# Reading the interface of a minibinder, step by step

The target is a PepSY domain-containing protein.

Target sequence: MRVTRLPLLALLAALSLGSPALAGDADHQRARKAVAKGEALPLDVMLQRLAKVAPGEVIDIEFERERGRWVYEFKVLQPDGAIREVEMDAKTAQVLEIEIERP

Starting binder: MEERRRAREEFFREFKRRYRRVLARLREELKAIDDEEIRRRAEELVDEAERLLREFWGDADFIFLFFAILRRVRRLIERWRARQ

Predicted structure:
């Protein structure tokens, strides 16, 4: 399999063209700014902590402002098909809530 | 500092391995979608996600982009299921 490497700017520009999801990702921009200000832990640190609390397959990540603080919300797929929704304080990685969603 | 960098590199290597398998499984699930417009759109998004994993440079920003793509695929599948 041949892999063509692109410079970062070319890759970001290509991903931005013709894709509304990539062009309008406000969570990405807010998380980037919050991490730079020290108001949130970076996502790779958060995912490592999440694996200890809710093992499974992450299928969604959201970054939200709730009552004056940043919160990461993770959806983790379980083997039986249930989805565990975990909210974590983005600055401390403290688990705020765990819920189970059924289809 | 060097140990933290090494652990971060291993995390992203494992991330790529895991999510490459997830994308392969998702692509198989898309074969059940009989709405060709929805299936094509979902397959294009999976193609973009696979390209992102191949070109991944260990930047957390790409994790957000990757899951934004997966969210869009999920919404397409849910739209198809609602019509069944």
């Amino acid at each position: 399999m041949r892999v063509t490497r692109l410079p970062l700017l070319a890759l970001l520009a290509a991903l931005s063209l013709g894709s509304p999801a990539l062009a309008g990702d406000a969570d990405h921009q807010r998380a980037r700014k919050a991490v730079a200000k020290g108001e949130a832990l970076p996502l790779d640190v958060m995912l490592q902590r999440l694996a200890k609390v809710a093992p499974g397959e992450v299928i969604d990540i959201e970054f939200e402002r709730e009552r004056g603080r940043w919160v990461y919300e993770f959806k983790v797929l379980q083997p039986d098909g249930a989805i565990r929704e975990v909210e974590m304080d983005a600055k401390t990685a403290q688990v705020l809530e765990i819920e189970i969603e059924r289809p | 500092m060097e140990e933290r960098r090494r652990a971060r590199e291993e995390f992203f290597r494992e991330f790529k391995r895991r999510y490459r398998r997830v994308l392969a499984r998702l692509r198989e699930e898309l074969k059940a979608i009989d709405d060709e417009e929805i299936r094509r759109r979902a397959e294009e998004l999976v193609d973009e996600a696979e390209r992102l994993l191949r070109e991944f440079w260990g930047d957390a920003d790409f994790i957000f982009l990757f899951f934004a793509i997966l969210r869009r695929v999920r919404r397409l599948i849910e739209r198809w299921r609602a019509r069944q």

All structures and binding effects described here are computed predictions, and none has been measured.

## 1. Arg74Tyr

What does Arg74Tyr, in the binder's third helix, do?

Result: Predicted affinity is about unchanged, and the starting design remains the current lead. Arginine forms a salt bridge with target Asp60 and a hydrogen bond to the Ile59 backbone, whereas tyrosine only grazes Ile59. Binder Phe64 gains contact with target Ile61, which may compensate.

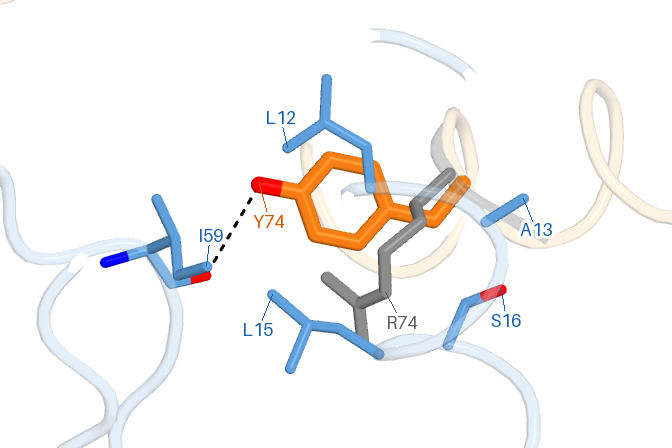
Arg74Tyr near target Leu15 and Ile59, with the old side chain gray, the new one orange and target residues blue. Dashes in these pictures mark polar contacts in a single prediction; the text goes by what most predictions agree on, which may be fewer bonds.

## 2. Phe11Ala

Can the binder's first helix accommodate Phe11Ala?

Result: Predicted affinity decreases sharply. Phenylalanine rests against target Leu47 and Gln48; with alanine, no reliable complex emerges. A methyl group probably cannot cover the same surface.

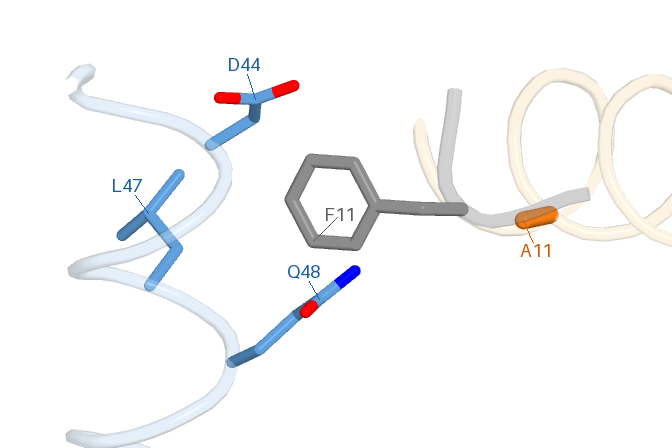
Phe11Ala beside target Asp44, Leu47 and Gln48.

## 3. Phe67Trp

How does Phe67Trp fare in the third helix?

Result: There is a large decrease in predicted affinity. Phenylalanine lies against Val58 and Ile61 on a target strand. The variant has no dependable placement, perhaps because tryptophan's double ring needs too much room.

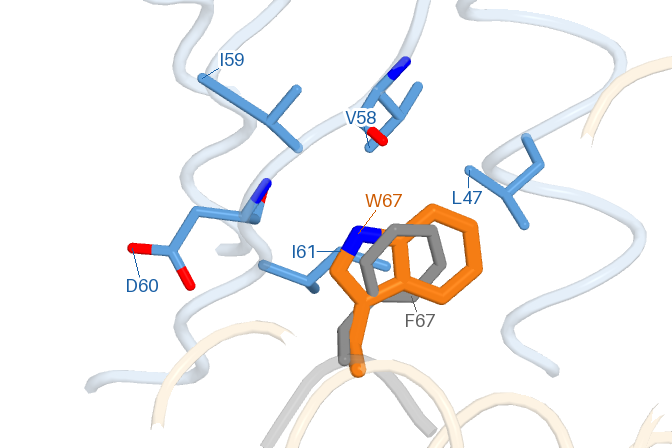
Phe67Trp with target Val58, Ile59 and Ile61.

## 4. Arg8Lys/Phe64Tyr

What follows from Arg8Lys/Phe64Tyr, in the first and third helices?

Result: Predicted affinity holds roughly level, and neither replacement is kept. Lysine loses arginine's salt bridge to target Asp44. As the binder shifts, tyrosine keeps the ring's contacts with target His28, Ala31, Leu43 and Tyr72, loses Asp27 and Phe63, and adds a hydrogen bond to Tyr72. Gains and losses may cancel.

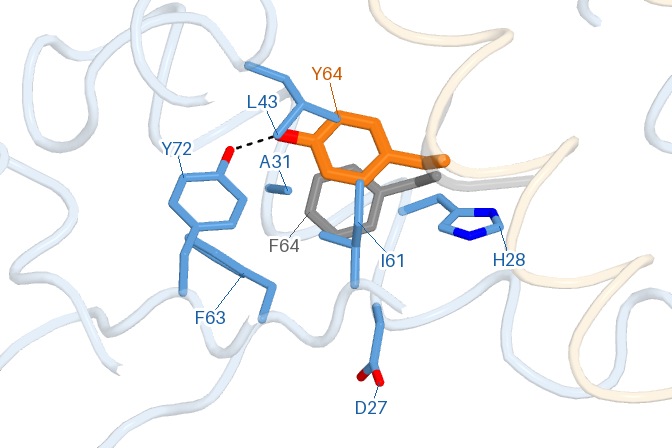
Phe64Tyr among target His28, Ala31, Leu43 and Tyr72.

## 5. Phe11Leu

Back at binder position 11, what about Phe11Leu?

Result: Predicted affinity again decreases steeply. Leucine is hydrophobic and larger than alanine, yet it too yields no trustworthy complex. The surface at target Leu47 and Gln48 seems to need the reach or flat face of the ring.

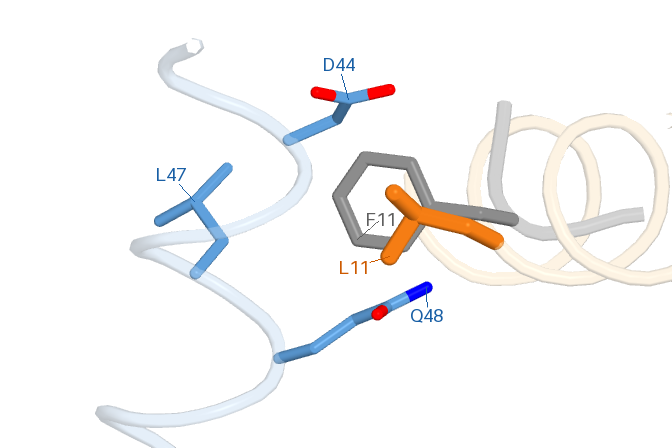
Phe11Leu beside target Leu47 and Gln48.

## 6. Asp61Asn

Does Asp61Asn, which removes a charge from the third helix, matter?

Result: Predicted affinity barely moves, so the current lead stands. The salt bridge with target Arg32 gives way to packing against His28, and the binder repositions. That charge pair appears dispensable here.

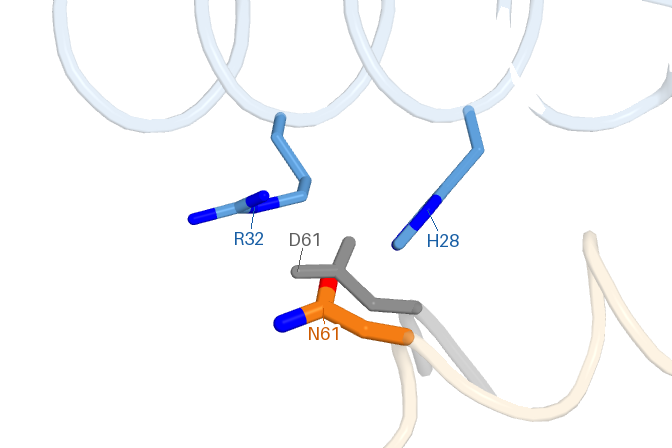
Asp61Asn near target His28 and Arg32.

## 7. Phe67Arg

What happens with Phe67Arg in the binder?

Result: The decrease in predicted affinity is large. No convincing complex is found once a long, charged side chain replaces the ring. Target Val58 and Ile61 are nonpolar and would probably offer little in return for burying a charge.

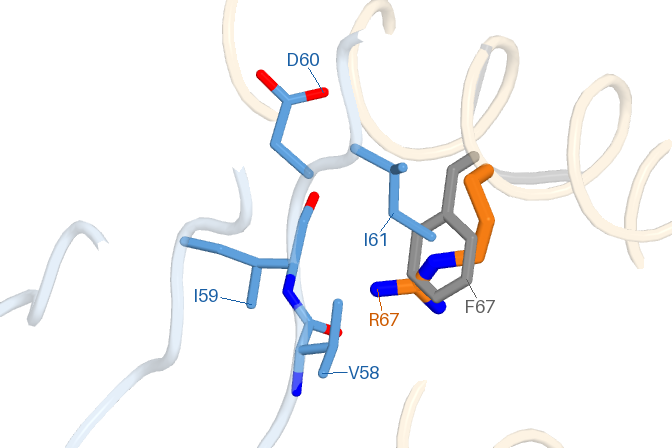
Phe67Arg, laid onto the earlier pose, with target Val58 through Ile61.

## 8. Arg74Trp

And what of Arg74Trp, a bulkier choice for this binder position?

Result: Predicted affinity decreases, and arginine stays. The bonds to target Ile59 and Asp60 disappear, and tryptophan meets Leu12 in a shifted pose. Binder Leu65 and Ile69 also lose target Leu22. Since tyrosine gives up the same bonds harmlessly, the rearrangement is the likelier cause.

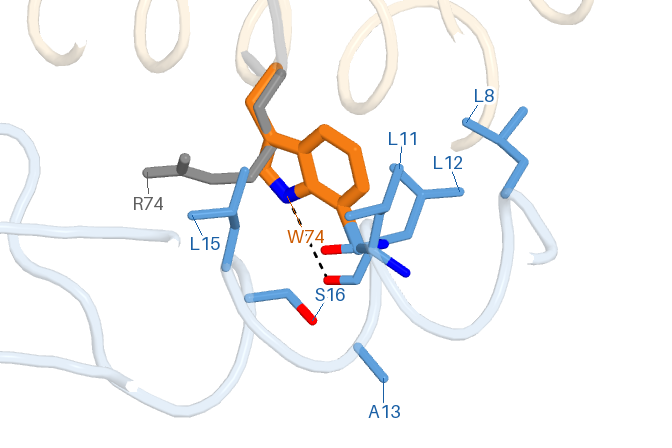
Arg74Trp near target Leu11, Leu12 and Leu15.

## 9. Ala60Ser

What does Ala60Ser do at the start of the third helix?

Result: Predicted affinity increases, and this variant becomes the current lead. Alanine hardly reaches target Leu43, whereas serine's hydroxyl hydrogen-bonds to its backbone. Satisfying a backbone group with little added bulk may explain the gain, which comes even as binder Arg74 loses its salt bridge to target Asp60.

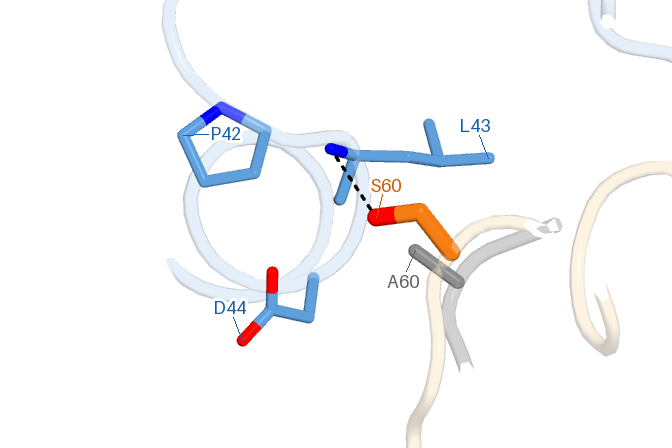
Ala60Ser beside target Pro42, Leu43 and Asp44.

## 10. Ala68Leu

With Ser60 in place, how does Ala68Leu in the same helix fare?

Result: An increase in predicted affinity makes this the current lead. Alanine only brushes target Leu22, while leucine reaches Asp25. The longer side chain plausibly fills spare room at the interface, although neighboring contacts also change.

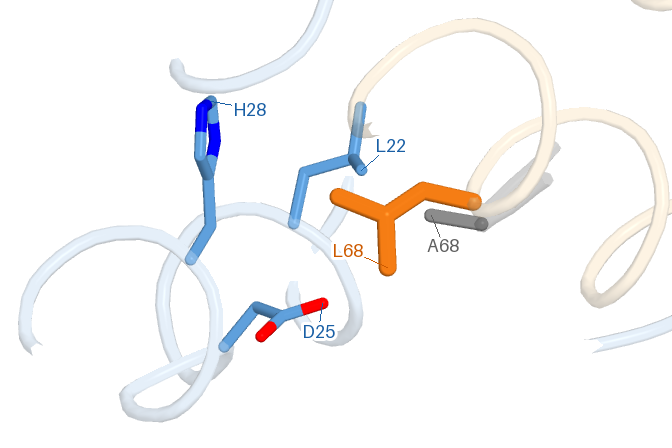
Ala68Leu with target Leu22, Asp25 and His28.

## 11. Arg18Lys/Phe67Ile

What comes of Arg18Lys/Phe67Ile, in the first and third helices?

Result: Predicted affinity increases, and both replacements enter the current lead. Lysine preserves arginine's hydrogen bond to the backbone of target Gly56. Isoleucine retains the ring's contacts with target Val58, Ile59 and Ile61 and adds Asp60, while binder Phe64 gains target Asp27 and Ile61.

Binder Ser60, Arg71 and Arg74 all lose hydrogen bonds to the target backbone. A compact, branched side chain may let the helix pack better against the strand, but neither replacement is tried alone, so neither can take the credit.

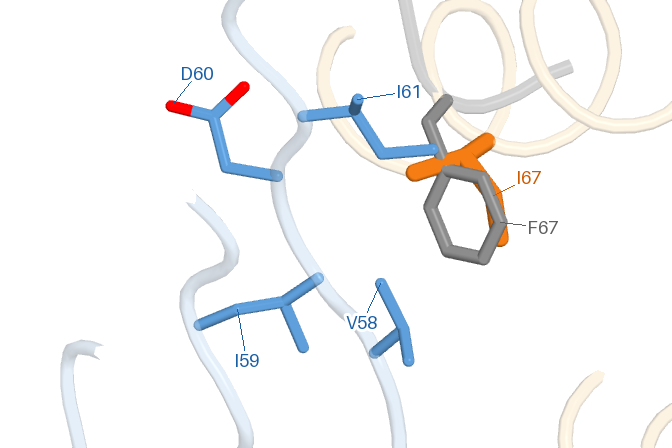
Phe67Ile against target Val58 through Ile61.

## 12. Arg74Tyr

How does Arg74Tyr behave in this changed binder?

Result: Predicted affinity stays much the same, and the replacement is not kept. Arginine now forms a salt bridge with target Glu57 and touches Ile59. Tyrosine hydrogen-bonds to Glu57, keeps Ile59 and reaches Leu77, apparently an even trade.

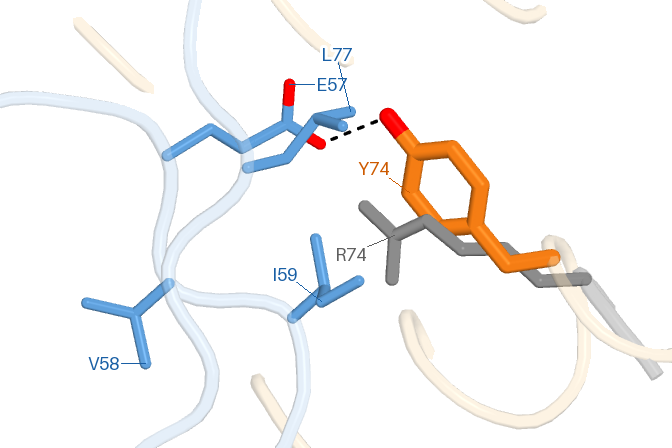
Arg74Tyr with target Glu57, Ile59 and Leu77.

## 13. Phe12Asn/Ile63Gln

What is the effect of Phe12Asn/Ile63Gln, which puts amides in the first and third helices?

Result: The pair decreases predicted affinity and is dropped. Asparagine loses phenylalanine's contact with target Asp44. Isoleucine covers target Leu43, Asp44 and Leu47, but glutamine keeps only Leu47. Reduced nonpolar packing on this helix is a likely cause, though the two effects cannot be separated.

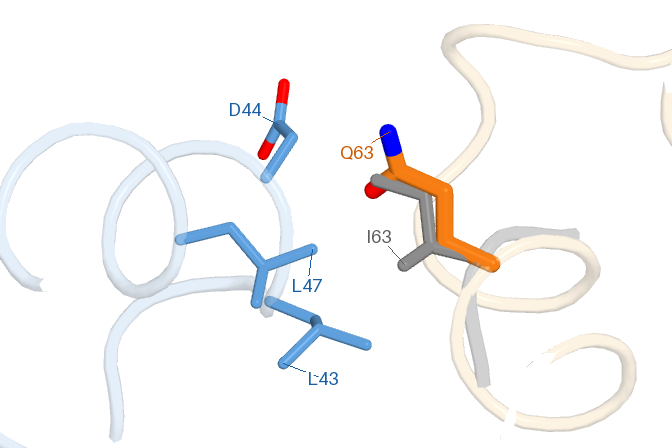
Ile63Gln beside target Leu43, Asp44 and Leu47.

## 14. Leu65Thr

How does the third helix respond to Leu65Thr?

Result: Little changes in predicted affinity, and leucine stays. It packs against target Leu8 and Leu12, whereas the shorter threonine just skims Leu8 and His28. That packing seems to contribute little.

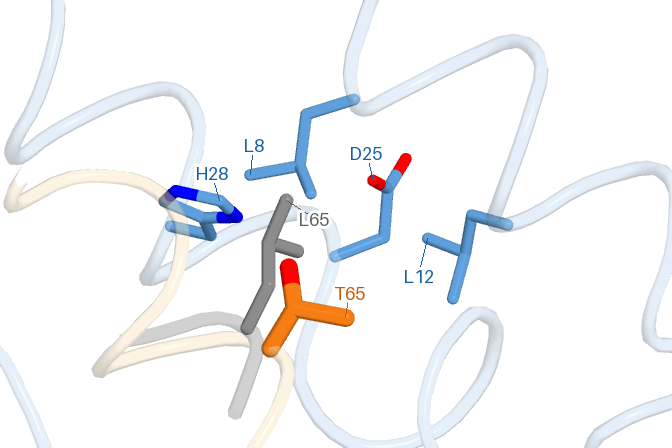
Leu65Thr near target Leu8, Leu12 and His28.

## 15. Glu28Arg

Does Glu28Arg, a charge reversal in the first helix, make a difference?

Result: Predicted affinity is essentially unaffected, leaving the current lead in place. Neither side chain makes lasting contact with the target, which probably explains the indifference.

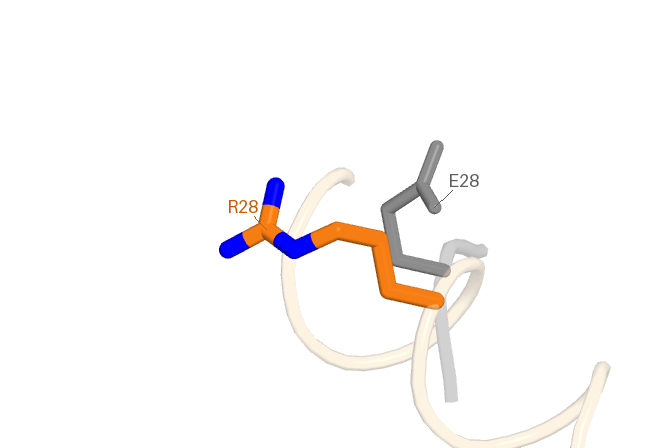
Glu28Arg, with no target residue close enough to draw.

## 16. Ser60Val

Returning to binder position 60, what does Ser60Val do?

Result: Predicted affinity decreases, so serine is retained. Both residues touch target Asp44, and serine's hydrogen bond is already absent, so the contacts do not explain the loss. A branched, nonpolar group may simply suit this spot less well.

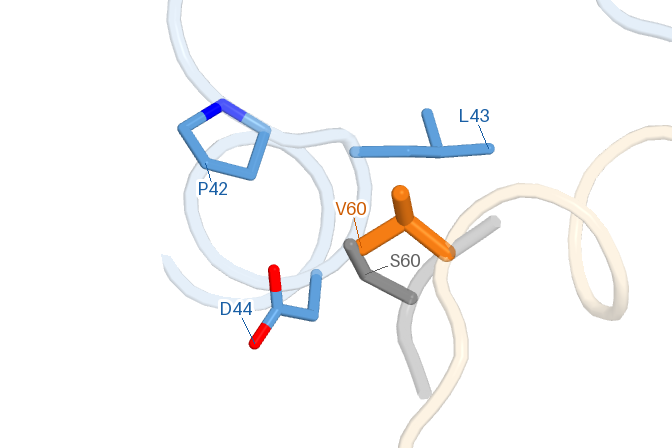
Ser60Val beside target Pro42, Leu43 and Asp44.

## 17. Ala7Arg/Arg74Tyr

What about Ala7Arg/Arg74Tyr, in the first and third helices?

Result: No clear change in predicted affinity follows, and neither is kept. Alanine has no steady partner, and the new arginine scarcely reaches target Gln48. Tyrosine again trades the salt bridge with target Glu57 for a hydrogen bond and contact with Leu77.

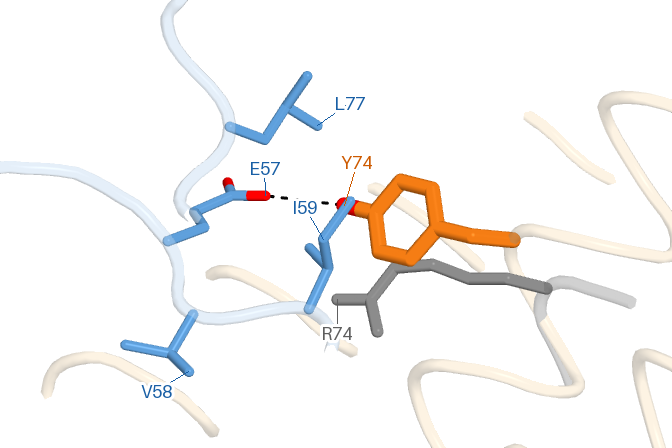
Arg74Tyr near target Glu57, Ile59 and Leu77.

## 18. Leu52Phe

In the binder's second helix, what does Leu52Phe change?

Result: Predicted affinity remains similar, and the current lead is unchanged. Both side chains rest on target Leu11, so the ring finds no new partner.

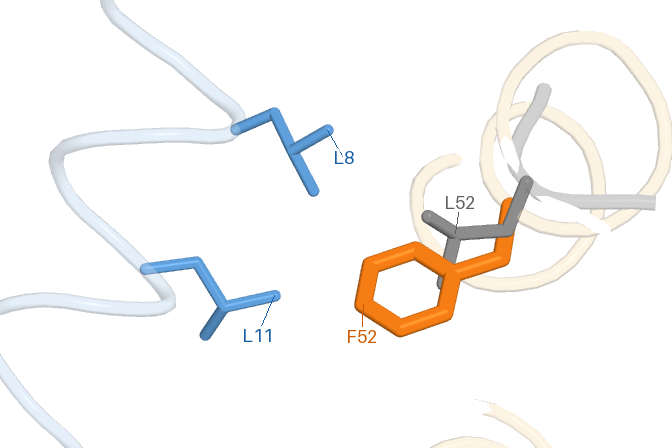
Leu52Phe with target Leu8 and Leu11.

## 19. Arg5Glu/Glu9Ala

How does Arg5Glu/Glu9Ala, early in the first helix, fare?

Result: Predicted affinity is about level, and the pair is not adopted. As one might expect from that, neither position engages the target consistently, before or after.

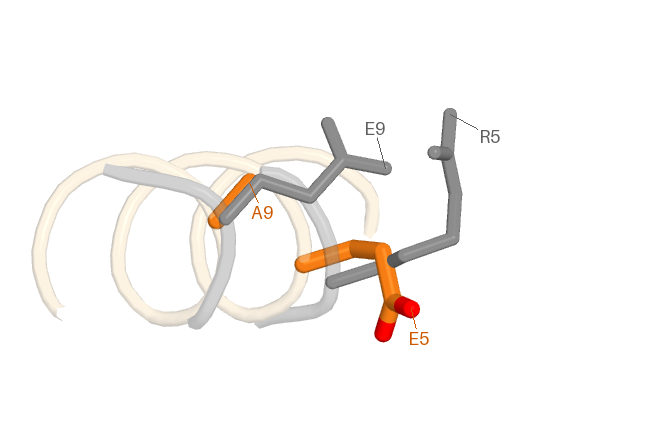
Arg5Glu/Glu9Ala, with no target residue near enough to show.

## The best design

The design from step 11 is the best overall, carrying Arg18Lys/Ala60Ser/Phe67Ile/Ala68Leu. Its predicted affinity is far above that of the starting design, and its interface is modelled with confidence.

Final binder: MEERRRAREEFFREFKRKYRRVLARLREELKAIDDEEIRRRAEELVDEAERLLREFWGDSDFIFLFILILRRVRRLIERWRARQ

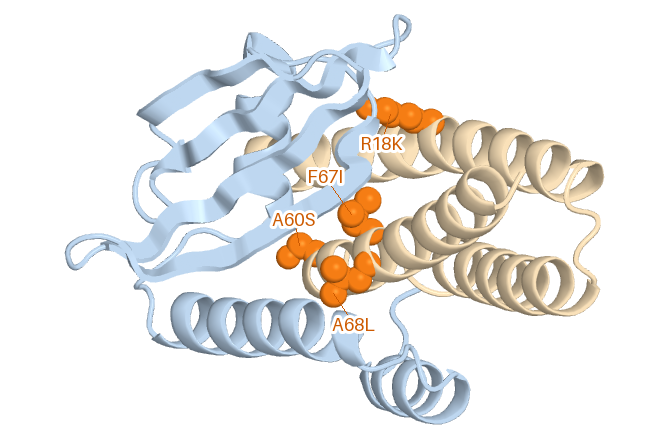
The final complex, with the target pale blue, the binder pale orange and side chains that differ from the start as orange spheres.

## What this target wants

The predictions favor nonpolar packing on two surfaces. On the target helix bearing Leu43, Asp44, Leu47 and Gln48, they favor binder Phe11, supported by Phe12 and Ile63. On the target strand from Val58 to Ile61, they favor a moderately sized hydrophobe at binder position 67, with isoleucine, alongside Lys18, in the best design.

Binder position 64 sits among target His28, Ala31 and Leu43, where both aromatic rings tried appear to fit. The predictions also favor a small, polar serine at binder position 60 and leucine at 68, which finally rests against target Gly24. Salt bridges from binder Arg8, Asp61 and Arg74 look more negotiable, and positions away from the target show little effect.

The predictions argue against alanine or leucine at binder position 11, tryptophan or arginine at 67, valine at 60, tryptophan at 74, and amides at 12 and 63 together.